Client: The target is archaeal transposase ISC1217: MRLLIMEDYFYLLEACVRCYNACKEDFESTVRMISEARGLDPEFTKRVLLSLKERYGSTERYRRLRAQLPEEFPL

The starting antibody Fv is: VH: QVQLQQSGPRLVRPSQTLSLTCAISGDSVTNQYASWNWIRQSPSRGLEWLGYTFYVGGWQNDYAVSVKSRITVNPDTSRNQFTLQLNSVTPEDTALYYCARYTYRSYFEYWGQGTLVTVSS VL: QSALTQPASVSGSPGQSITISCTGTSSDIGGYNAVSWYQQHPDKAPKVLLYYVNKLASGVSSRFSGSKSGNTASLTISGLQAEDQADYHCSSFDSKTGYVFGGGTKLTVL

Predicted complex (target, then binder):
């Protein structure tokens, strides 16, 4: 099983943005919908997303994607 | 082949700390696709998830509400193992304790052999 | 008190099919597909049979199948065999409490 790289983290953040834009649901529901679409454990999805700010929060890619999500999302 | 080997004392006095160790072979405790969990089993409560340690973007933990105030699960990367510490035990903590690897595809895939811990004076 | 409700026992004869139910709430089985089933023989650790509702774990017979509807997940065992006599546990992610298990079901093969 390979190491998670930057693109794996952003794959899920982009999915989060797309899912939110389509449904306008809260963070828990958004994590659920991403996880169901990809056959992932909800805790895994959540923990990957929650680690983005600490790992990649200084990147322009993160800032642009994060700006598309509600402030109350714990990202 | 992944194997989980448990160790630790089998008798603990009330109010003391229960400590168990789970040594991992065939995988790393820093595997980003799996969490490292403790689960216990008793006749009265069946299987009960207690908590995990999980390395994704750094170390993360989560614990069952019923034990959250008393539990710590810690990784040890140098020995490739993880531990359970459960403080202030009572006879109700008497159970068969398992460690288990939980996959990002939503199941407990590998289990340790189990350690029966008795909490008694 | 188990978070997920299973029948305490079920029985069947060799060759028959049986179904074990696992009922939770919208915070677990109703809300998530992170549902798995475990077989446990006496004095052994649990062994995964199914995950993500209906996917077979590696090396597990296709006689085992799973489904869910609403807040209830189901394990079906077809073509019962003597070695299927064991305890069966369901598990789910729960958004409020982490991972949860059912109380277990003792399957007797007559």
């Amino acid at each position: 099983m390979r190491l998670l790289i930057m693109e794996d983290y952003f794959y899920l953040l982009e999915a989060c943005v797309r899912c939110y834009n389509a449904c306008k649901e809260d963070f828990e529901s958004t994590v659920r919908m991403i996880s169901e679409a990809r056959g992932l454990d909800p805790e895994f999805t959540k923990r990957v997303l929650l680690s983005l700010k600490e790992r990649y929060g200084s990147t322009e890619r993160y800032r642009r994607l994060r700006a598309q999500l509600p402030e109350e999302f714990p990202l | 082949q992944v194997q989980l080997q448990q160790s630790g004392p089998r008798l603990v006095r009330p109010s003391q700390t229960l400590s168990l160790t789970c040594a991992i072979s065939g995988d790393s405790v820093t595997n980003q696709y799996a969490s490292w969990n403790w689960i216990r089993q008793s006749p009265s409560r069946g299987l009960e998830w207690l908590g995990y340690t999980f390395y994704v973007g750094g170390w993360q933990n989560d614990y069952a509400v019923s034990v959250k105030s008393r539990i710590t699960v810690n990784p040890d990367t140098s020995r490739n193992q993880f531990t359970l510490q459960l403080n202030s035990v009572t006879p109700e903590d008497t159970a068969l304790y398992y460690c288990a690897r939980y996959t990002y595809r939503s199941y407990f895939e590998y289990w340790g052999q189990g350690t029966l811990v008795t909490v008694s004076s | 008190q188990s978070a997920l409700t299973q029948p305490a026992s079920v029985s069947g004869s060799p060759g028959q099919s049986i179904t074990i139910s696992c009922t939770g709430t919208s915070s677990d089985i109703g809300g998530y597909n992170a549902v798995s089933w475990y077989q446990q023989h006496p004095d052994k650790a649990p062994k995964v049979l199914l995950y993500y509702v209906n996917k077979l774990a590696s090396g597990v017979s296709s006689r085992f199948s799973g489904s869910k509807s609403g807040n209830t997940a189901s394990l079906t065992i077809s073509g019962l065999q003597a070695e299927d006599q064991a305890d069966y546990h369901c598990s789910s992610f729960d958004s409020k409490t982490g991972y949860v298990f059912g109380g277990g079901t003792k399957l007797t093969v007559l």

Consultant: All structures and binding outcomes here are computational estimates, and none has been measured.

Client: Numbering sequentially along each chain, the first round changes heavy-chain Y to M at position 33 and V to I at position 56. Y33 touches target M1, R2, L4 and F44 and hydrogen-bonds to R2's backbone; V56 touches target V48.

Consultant: The pair is computed to be strongly unfavorable, with no reliable pose. Losing the broad aromatic contact may be responsible, but the substitutions aren't separated.

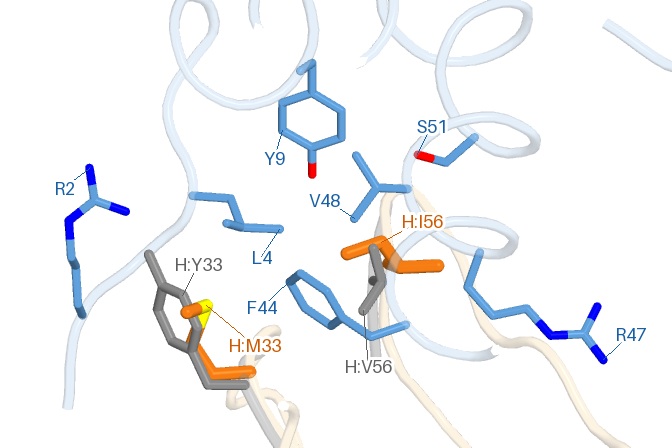
Heavy-chain Y to M at position 33 and V to I at position 56, old side chains gray and new orange, near target L4, F44 and V48 in blue. Throughout, dashed lines are the polar contacts of just the one model drawn; only those that persist from model to model count as bonds in the text.

Client: What about light-chain Y to I at position 32 and S to R at position 95? Both originals hydrogen-bond to target E28, and Y32 lies against target R32 and P42.

Consultant: This is predicted to impair binding severely, leaving the complex uncertain. Isoleucine lacks the hydroxyl, and arginine may be too bulky despite complementing E28's charge.

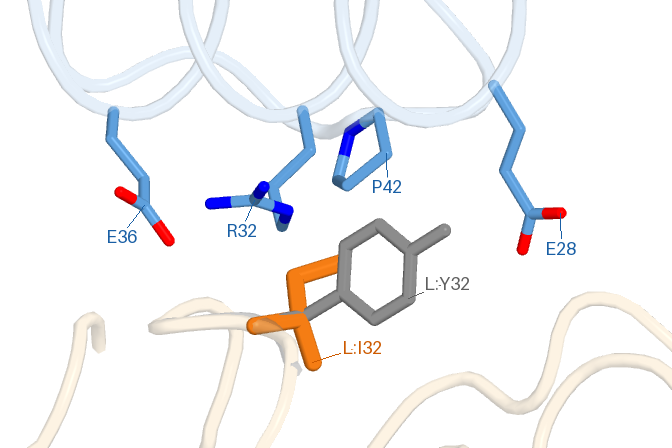
Light-chain Y to I at position 32, overlaid near target E28, R32 and P42.

Client: Next is heavy-chain Q to F at position 32 and F to Q at position 54. Q32 hydrogen-bonds to the target's Y9 and L4 backbone; F54 rests on target F44 and R47.

Consultant: The calculation strongly disfavors this and cannot place the antibody confidently. The exchange plausibly costs both hydrogen bonds and hydrophobic packing.

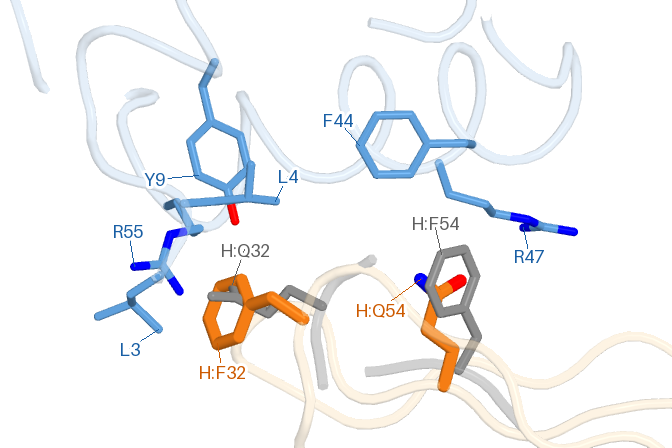
Heavy-chain Q to F at position 32 and F to Q at position 54, overlaid near target L4, Y9, F44 and R47.

Client: And heavy-chain G to N at position 57 with Y to S at position 104? G57 grazes target Y9, S51, E54 and R55; Y104 covers target L40 and F44 and shares a backbone hydrogen bond with D41.

Consultant: It is computed to be very unfavorable, without a trustworthy structure. Serine is probably too small to cover that hydrophobic patch.

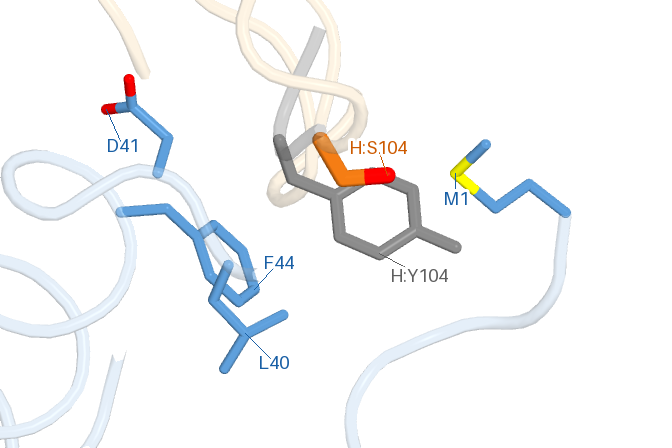
Heavy-chain Y to S at position 104, overlaid near target L40, D41 and F44.

Client: Now take heavy-chain F to M at position 54 and light-chain F to Y at position 93. F54 contacts target F44 and R47; F93 contacts target P42 and E43.

Consultant: This is predicted to improve binding and becomes the incumbent. Both residues keep those partners, and heavy-chain V56 gains target R47, though heavy-chain Q32 loses its bond to target Y9. Flexible methionine may ease packing, but the contacts don't clearly explain the gain.

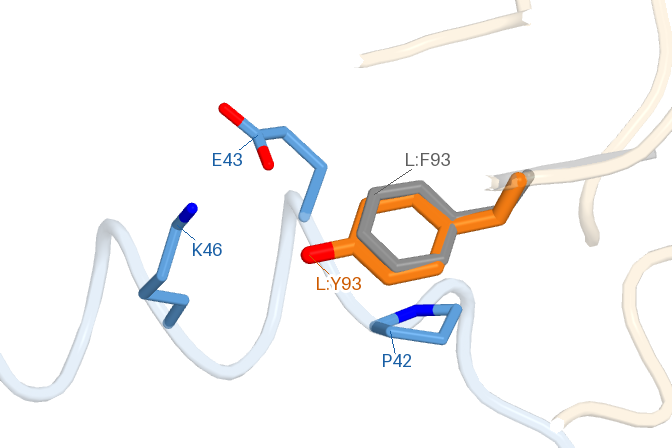
Light-chain F to Y at position 93, beside target P42, E43 and K46.

Client: How about heavy-chain Y to R at position 52 and light-chain Y to V at position 93? Y52 hydrogen-bonds to target E43 and R47; Y93 sits against target P42 and E43.

Consultant: They are heavily disfavored by the calculation, and no dependable pose emerges. Arginine may repel target R47, while valine offers less packing surface.

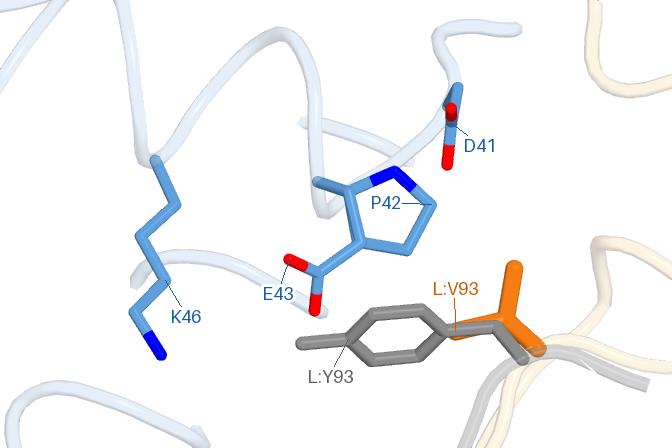
Light-chain Y to V at position 93, beside target P42 and E43.

Client: And heavy-chain Y to A at position 102 with light-chain Y to N at position 93? Y102 hydrogen-bonds to target D41; Y93 still meets target P42 and E43.

Consultant: Predicted binding is greatly impaired, and the placement is unreliable. Removing two rings could leave gaps around this stretch of the target.

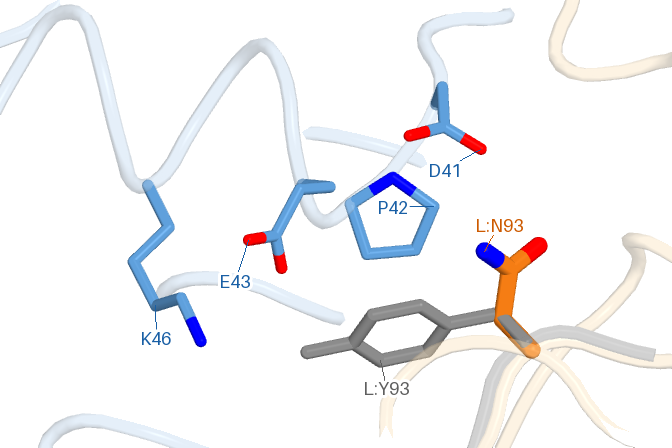
Light-chain Y to N at position 93, overlaid near target D41, P42 and E43.

Client: The next round has heavy-chain V to I at position 56 and light-chain Y to R at position 99. V56 touches target F44, R47 and V48; Y99 hydrogen-bonds to target D41.

Consultant: The calculation favors the pair, so both carry forward. I56 keeps those contacts, and R99 forms a salt bridge with D41. Fuller packing or charge pairing could help. With isoleucine accommodated here, heavy-chain M33 looks the likelier problem in the first round.

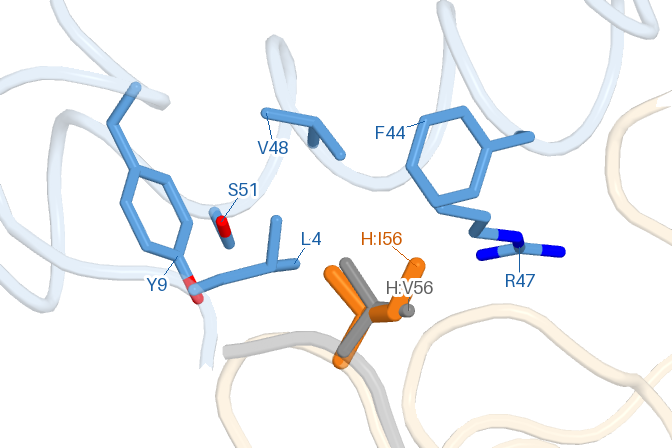
Heavy-chain V to I at position 56, near target F44, R47 and V48.

Client: What of heavy-chain Y to N at position 104 and R to S at position 105? Y104 covers target M1, L40 and F44; R105 hydrogen-bonds to the target backbone at R38 and G39.

Consultant: That is computed to be strongly unfavorable. N104 retains target F44 and the backbone bond to D41 but loses M1 and L40, while S105 makes no lasting contact. The backbone bond apparently cannot make up for the missing side-chain contacts.

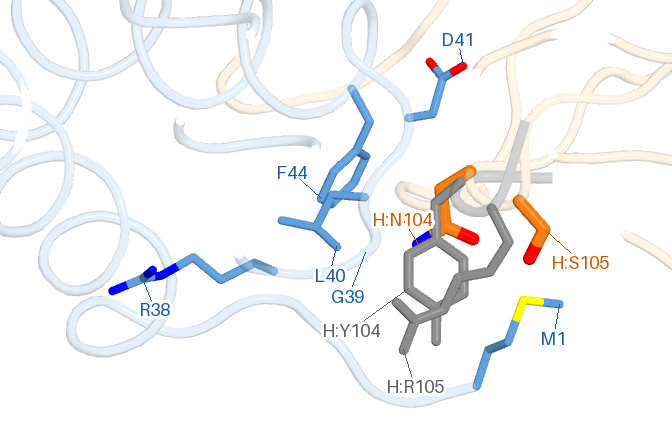
Heavy-chain Y to N at position 104 and R to S at position 105, near target R38, G39, L40 and F44.

Client: Consider light-chain Y to M at position 93 and R to F at position 99. Y93 contacts target P42 and E43 and now hydrogen-bonds to K46; R99 pairs with target D41.

Consultant: These are predicted to impair binding sharply, with no convincing pose. Neither replacement can supply those polar interactions, which may explain it.

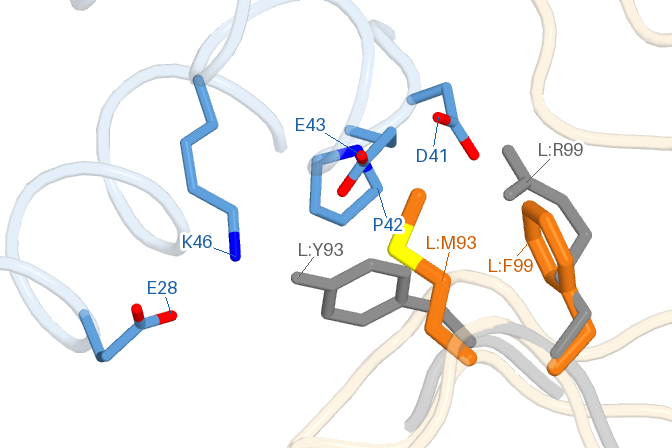
Light-chain Y to M at position 93 and R to F at position 99, overlaid near target D41, E43 and K46.

Client: And heavy-chain Q to T at position 32 with I to V at position 56? Q32 touches target L4 and bonds to its backbone; I56 meets target F44, R47 and V48.

Consultant: The calculation disfavors this. T32 keeps the backbone bond, V56 trades target F44 for L4, and heavy-chain Y33 and Y104 both lose target M1. The shorter side chains may shift packing around the target's N-terminus.

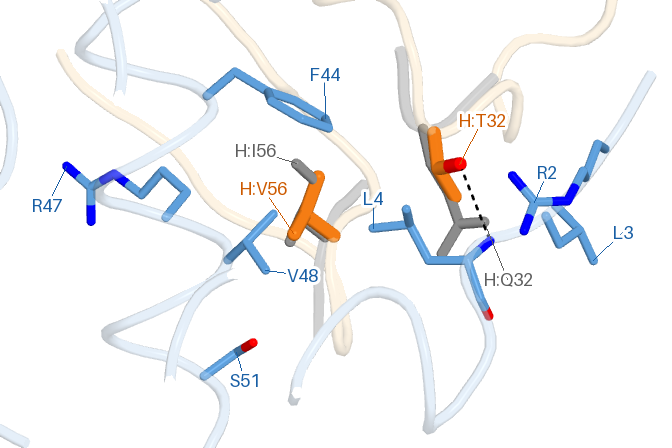
Heavy-chain Q to T at position 32 and I to V at position 56, near target L3, L4, F44 and V48.

Client: Next come heavy-chain S to T at position 106 and light-chain Y to I at position 52. S106 hydrogen-bonds to target D41; Y52 bonds to the target backbone at S35, E36 and L40.

Consultant: The combination is computed to be highly unfavorable. T106 touches D41 without the hydrogen bond, and I52 has no consistent partner. Tyrosine's reach and hydroxyl seem valuable here, although either loss could matter.

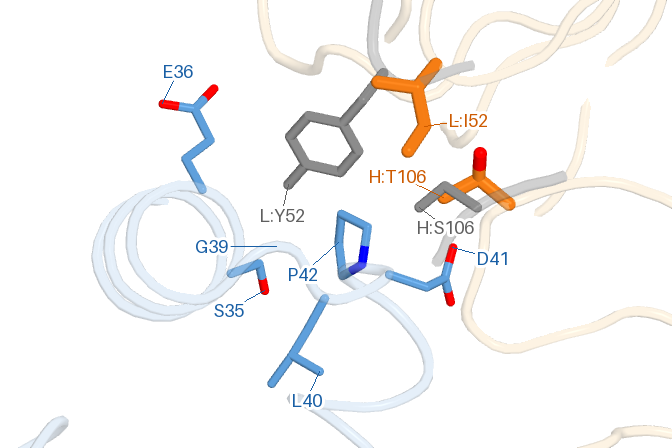
Light-chain Y to I at position 52 and heavy-chain S to T at position 106, near target S35, E36, L40 and D41.

Client: What about heavy-chain Y to L at position 102 and light-chain R to Y at position 99? Both engage target D41, Y102 by hydrogen bond and R99 by salt bridge.

Consultant: This is favored by the calculation and becomes the incumbent. L102 only grazes D41, but Y99 hydrogen-bonds to it and touches target E43. Light-chain Y93 switches its hydrogen bond from target K46 to E43. The preferred residue at light-chain 99 may depend on what else surrounds D41.

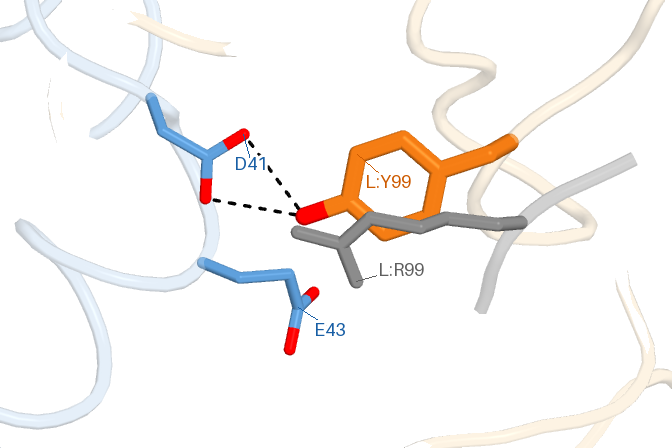
Light-chain R to Y at position 99, beside target D41 and E43.

Client: Then heavy-chain G to N at position 57 and S to G at position 106? G57 skims target S51 and E54; S106 hydrogen-bonds to target D41.

Consultant: Predicted binding is essentially unchanged, so the incumbent stays. N57 touches target S51 and R55 and hydrogen-bonds to E54, while G106 nearly loses D41. Gain and loss may cancel.

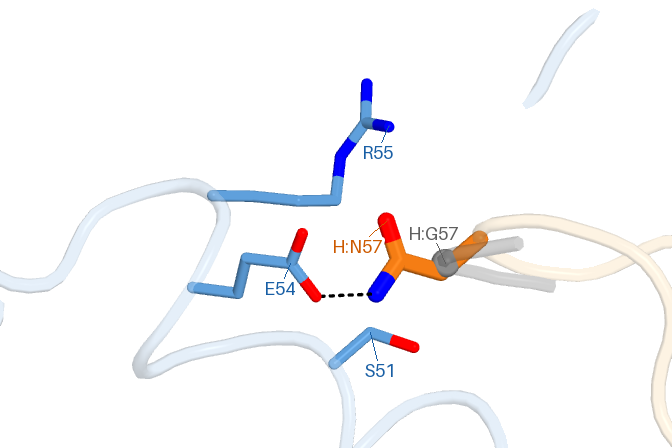
Heavy-chain G to N at position 57, near target S51, E54 and R55.

Client: How do heavy-chain I to T at position 56 and light-chain Y to R at position 93 fare? I56 contacts target F44, R47 and V48; Y93 contacts target P42 and E43.

Consultant: They are strongly disfavored by the calculation, with no credible pose. Polar threonine may suit the hydrophobic patch poorly, and arginine may not reproduce the ring's packing.

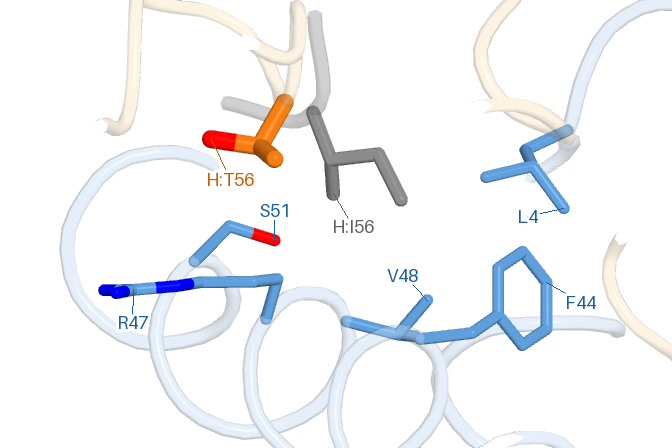
Heavy-chain I to T at position 56, overlaid near target F44, R47 and V48.

Client: And heavy-chain N to L at position 31 with Y to D at position 52? N31 brushes target M1; Y52 hydrogen-bonds to target E43 and R47.

Consultant: This is predicted to impair binding. L31 reaches target R2, and D52 forms a salt bridge with target R47 but gives up E43. Placing an acid near that glutamate may outweigh the new pairing.

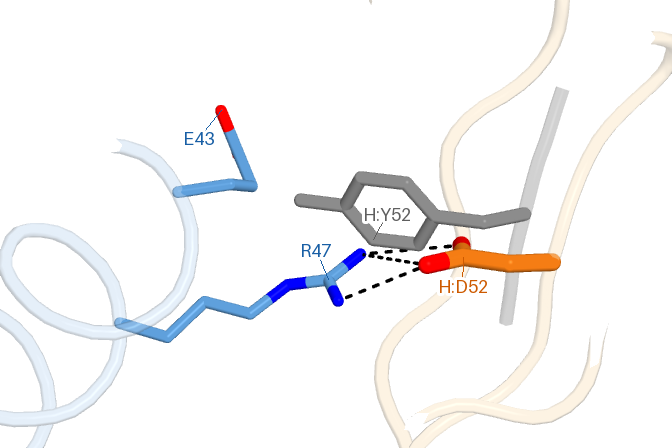
Heavy-chain Y to D at position 52, beside target E43 and R47.

Client: What about heavy-chain Y to F at position 33 and T to D at position 103? Y33 touches target M1, R2, L4 and F44 and bonds to R2's backbone; T103 hardly reaches target D41.

Consultant: The pair is computed to be favorable, and both are kept. F33 lies against target R2, L3, L4 and F44, suggesting the ring matters more than the hydroxyl. D103 remains peripheral, and heavy-chain R105 loses its bonds to the target backbone, so the contacts leave the gain largely unexplained.

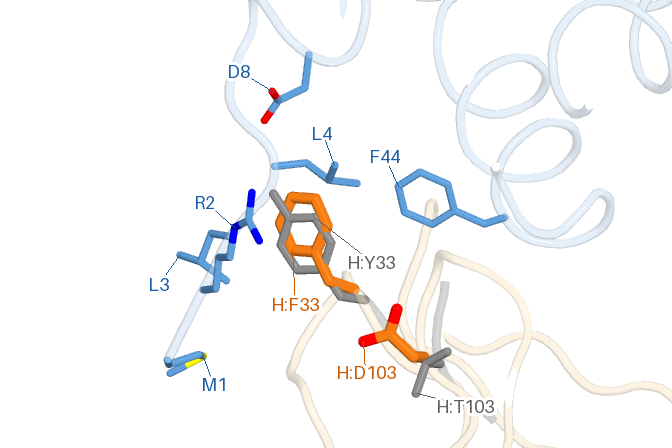
Heavy-chain Y to F at position 33 and T to D at position 103, with target R2, L3, L4 and F44.

Client: Which variant ranks highest overall?

Consultant: This incumbent, predicted to bind far better than the start, carries heavy-chain F33, M54, I56, L102 and D103, plus light-chain Y93: VH: QVQLQQSGPRLVRPSQTLSLTCAISGDSVTNQFASWNWIRQSPSRGLEWLGYTMYIGGWQNDYAVSVKSRITVNPDTSRNQFTLQLNSVTPEDTALYYCARLDYRSYFEYWGQGTLVTVSS VL: QSALTQPASVSGSPGQSITISCTGTSSDIGGYNAVSWYQQHPDKAPKVLLYYVNKLASGVSSRFSGSKSGNTASLTISGLQAEDQADYHCSSYDSKTGYVFGGGTKLTVL

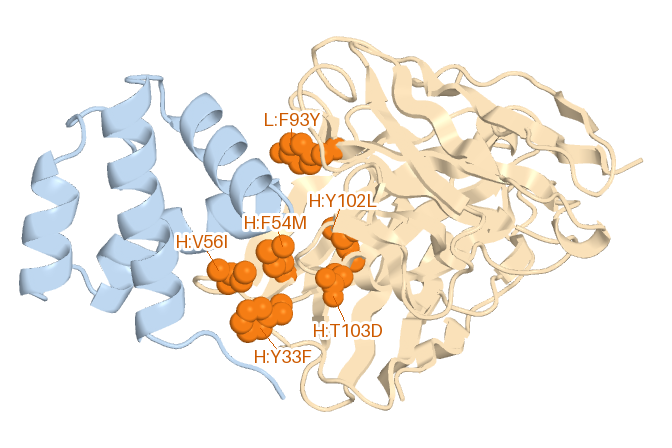
The whole final complex, target pale blue and binder pale orange, with side chains differing from the start as orange spheres.

Client: So what does this target want from a binder?

Consultant: Substitutions come in pairs throughout, so individual preferences are inferences. The predictions favor hydrophobic cover for target L4, L40, F44 and V48: aromatic rings at heavy-chain 33 and 104, and isoleucine at heavy-chain 56, with heavy-chain M54 alongside against target R47.

They also favor tyrosines that can both pack and hydrogen-bond, at light-chain 32, 52 and 93 and heavy-chain 52. Heavy-chain Q32 bonds to the target's N-terminal backbone. Target D41 appears to want hydrogen-bond donors, here light-chain Y99 and heavy-chain S106, without requiring a salt bridge.

The predictions argue against replacing those rings with nonaromatic side chains, making heavy-chain 54 or 56 polar, or adding charge at the expense of packing.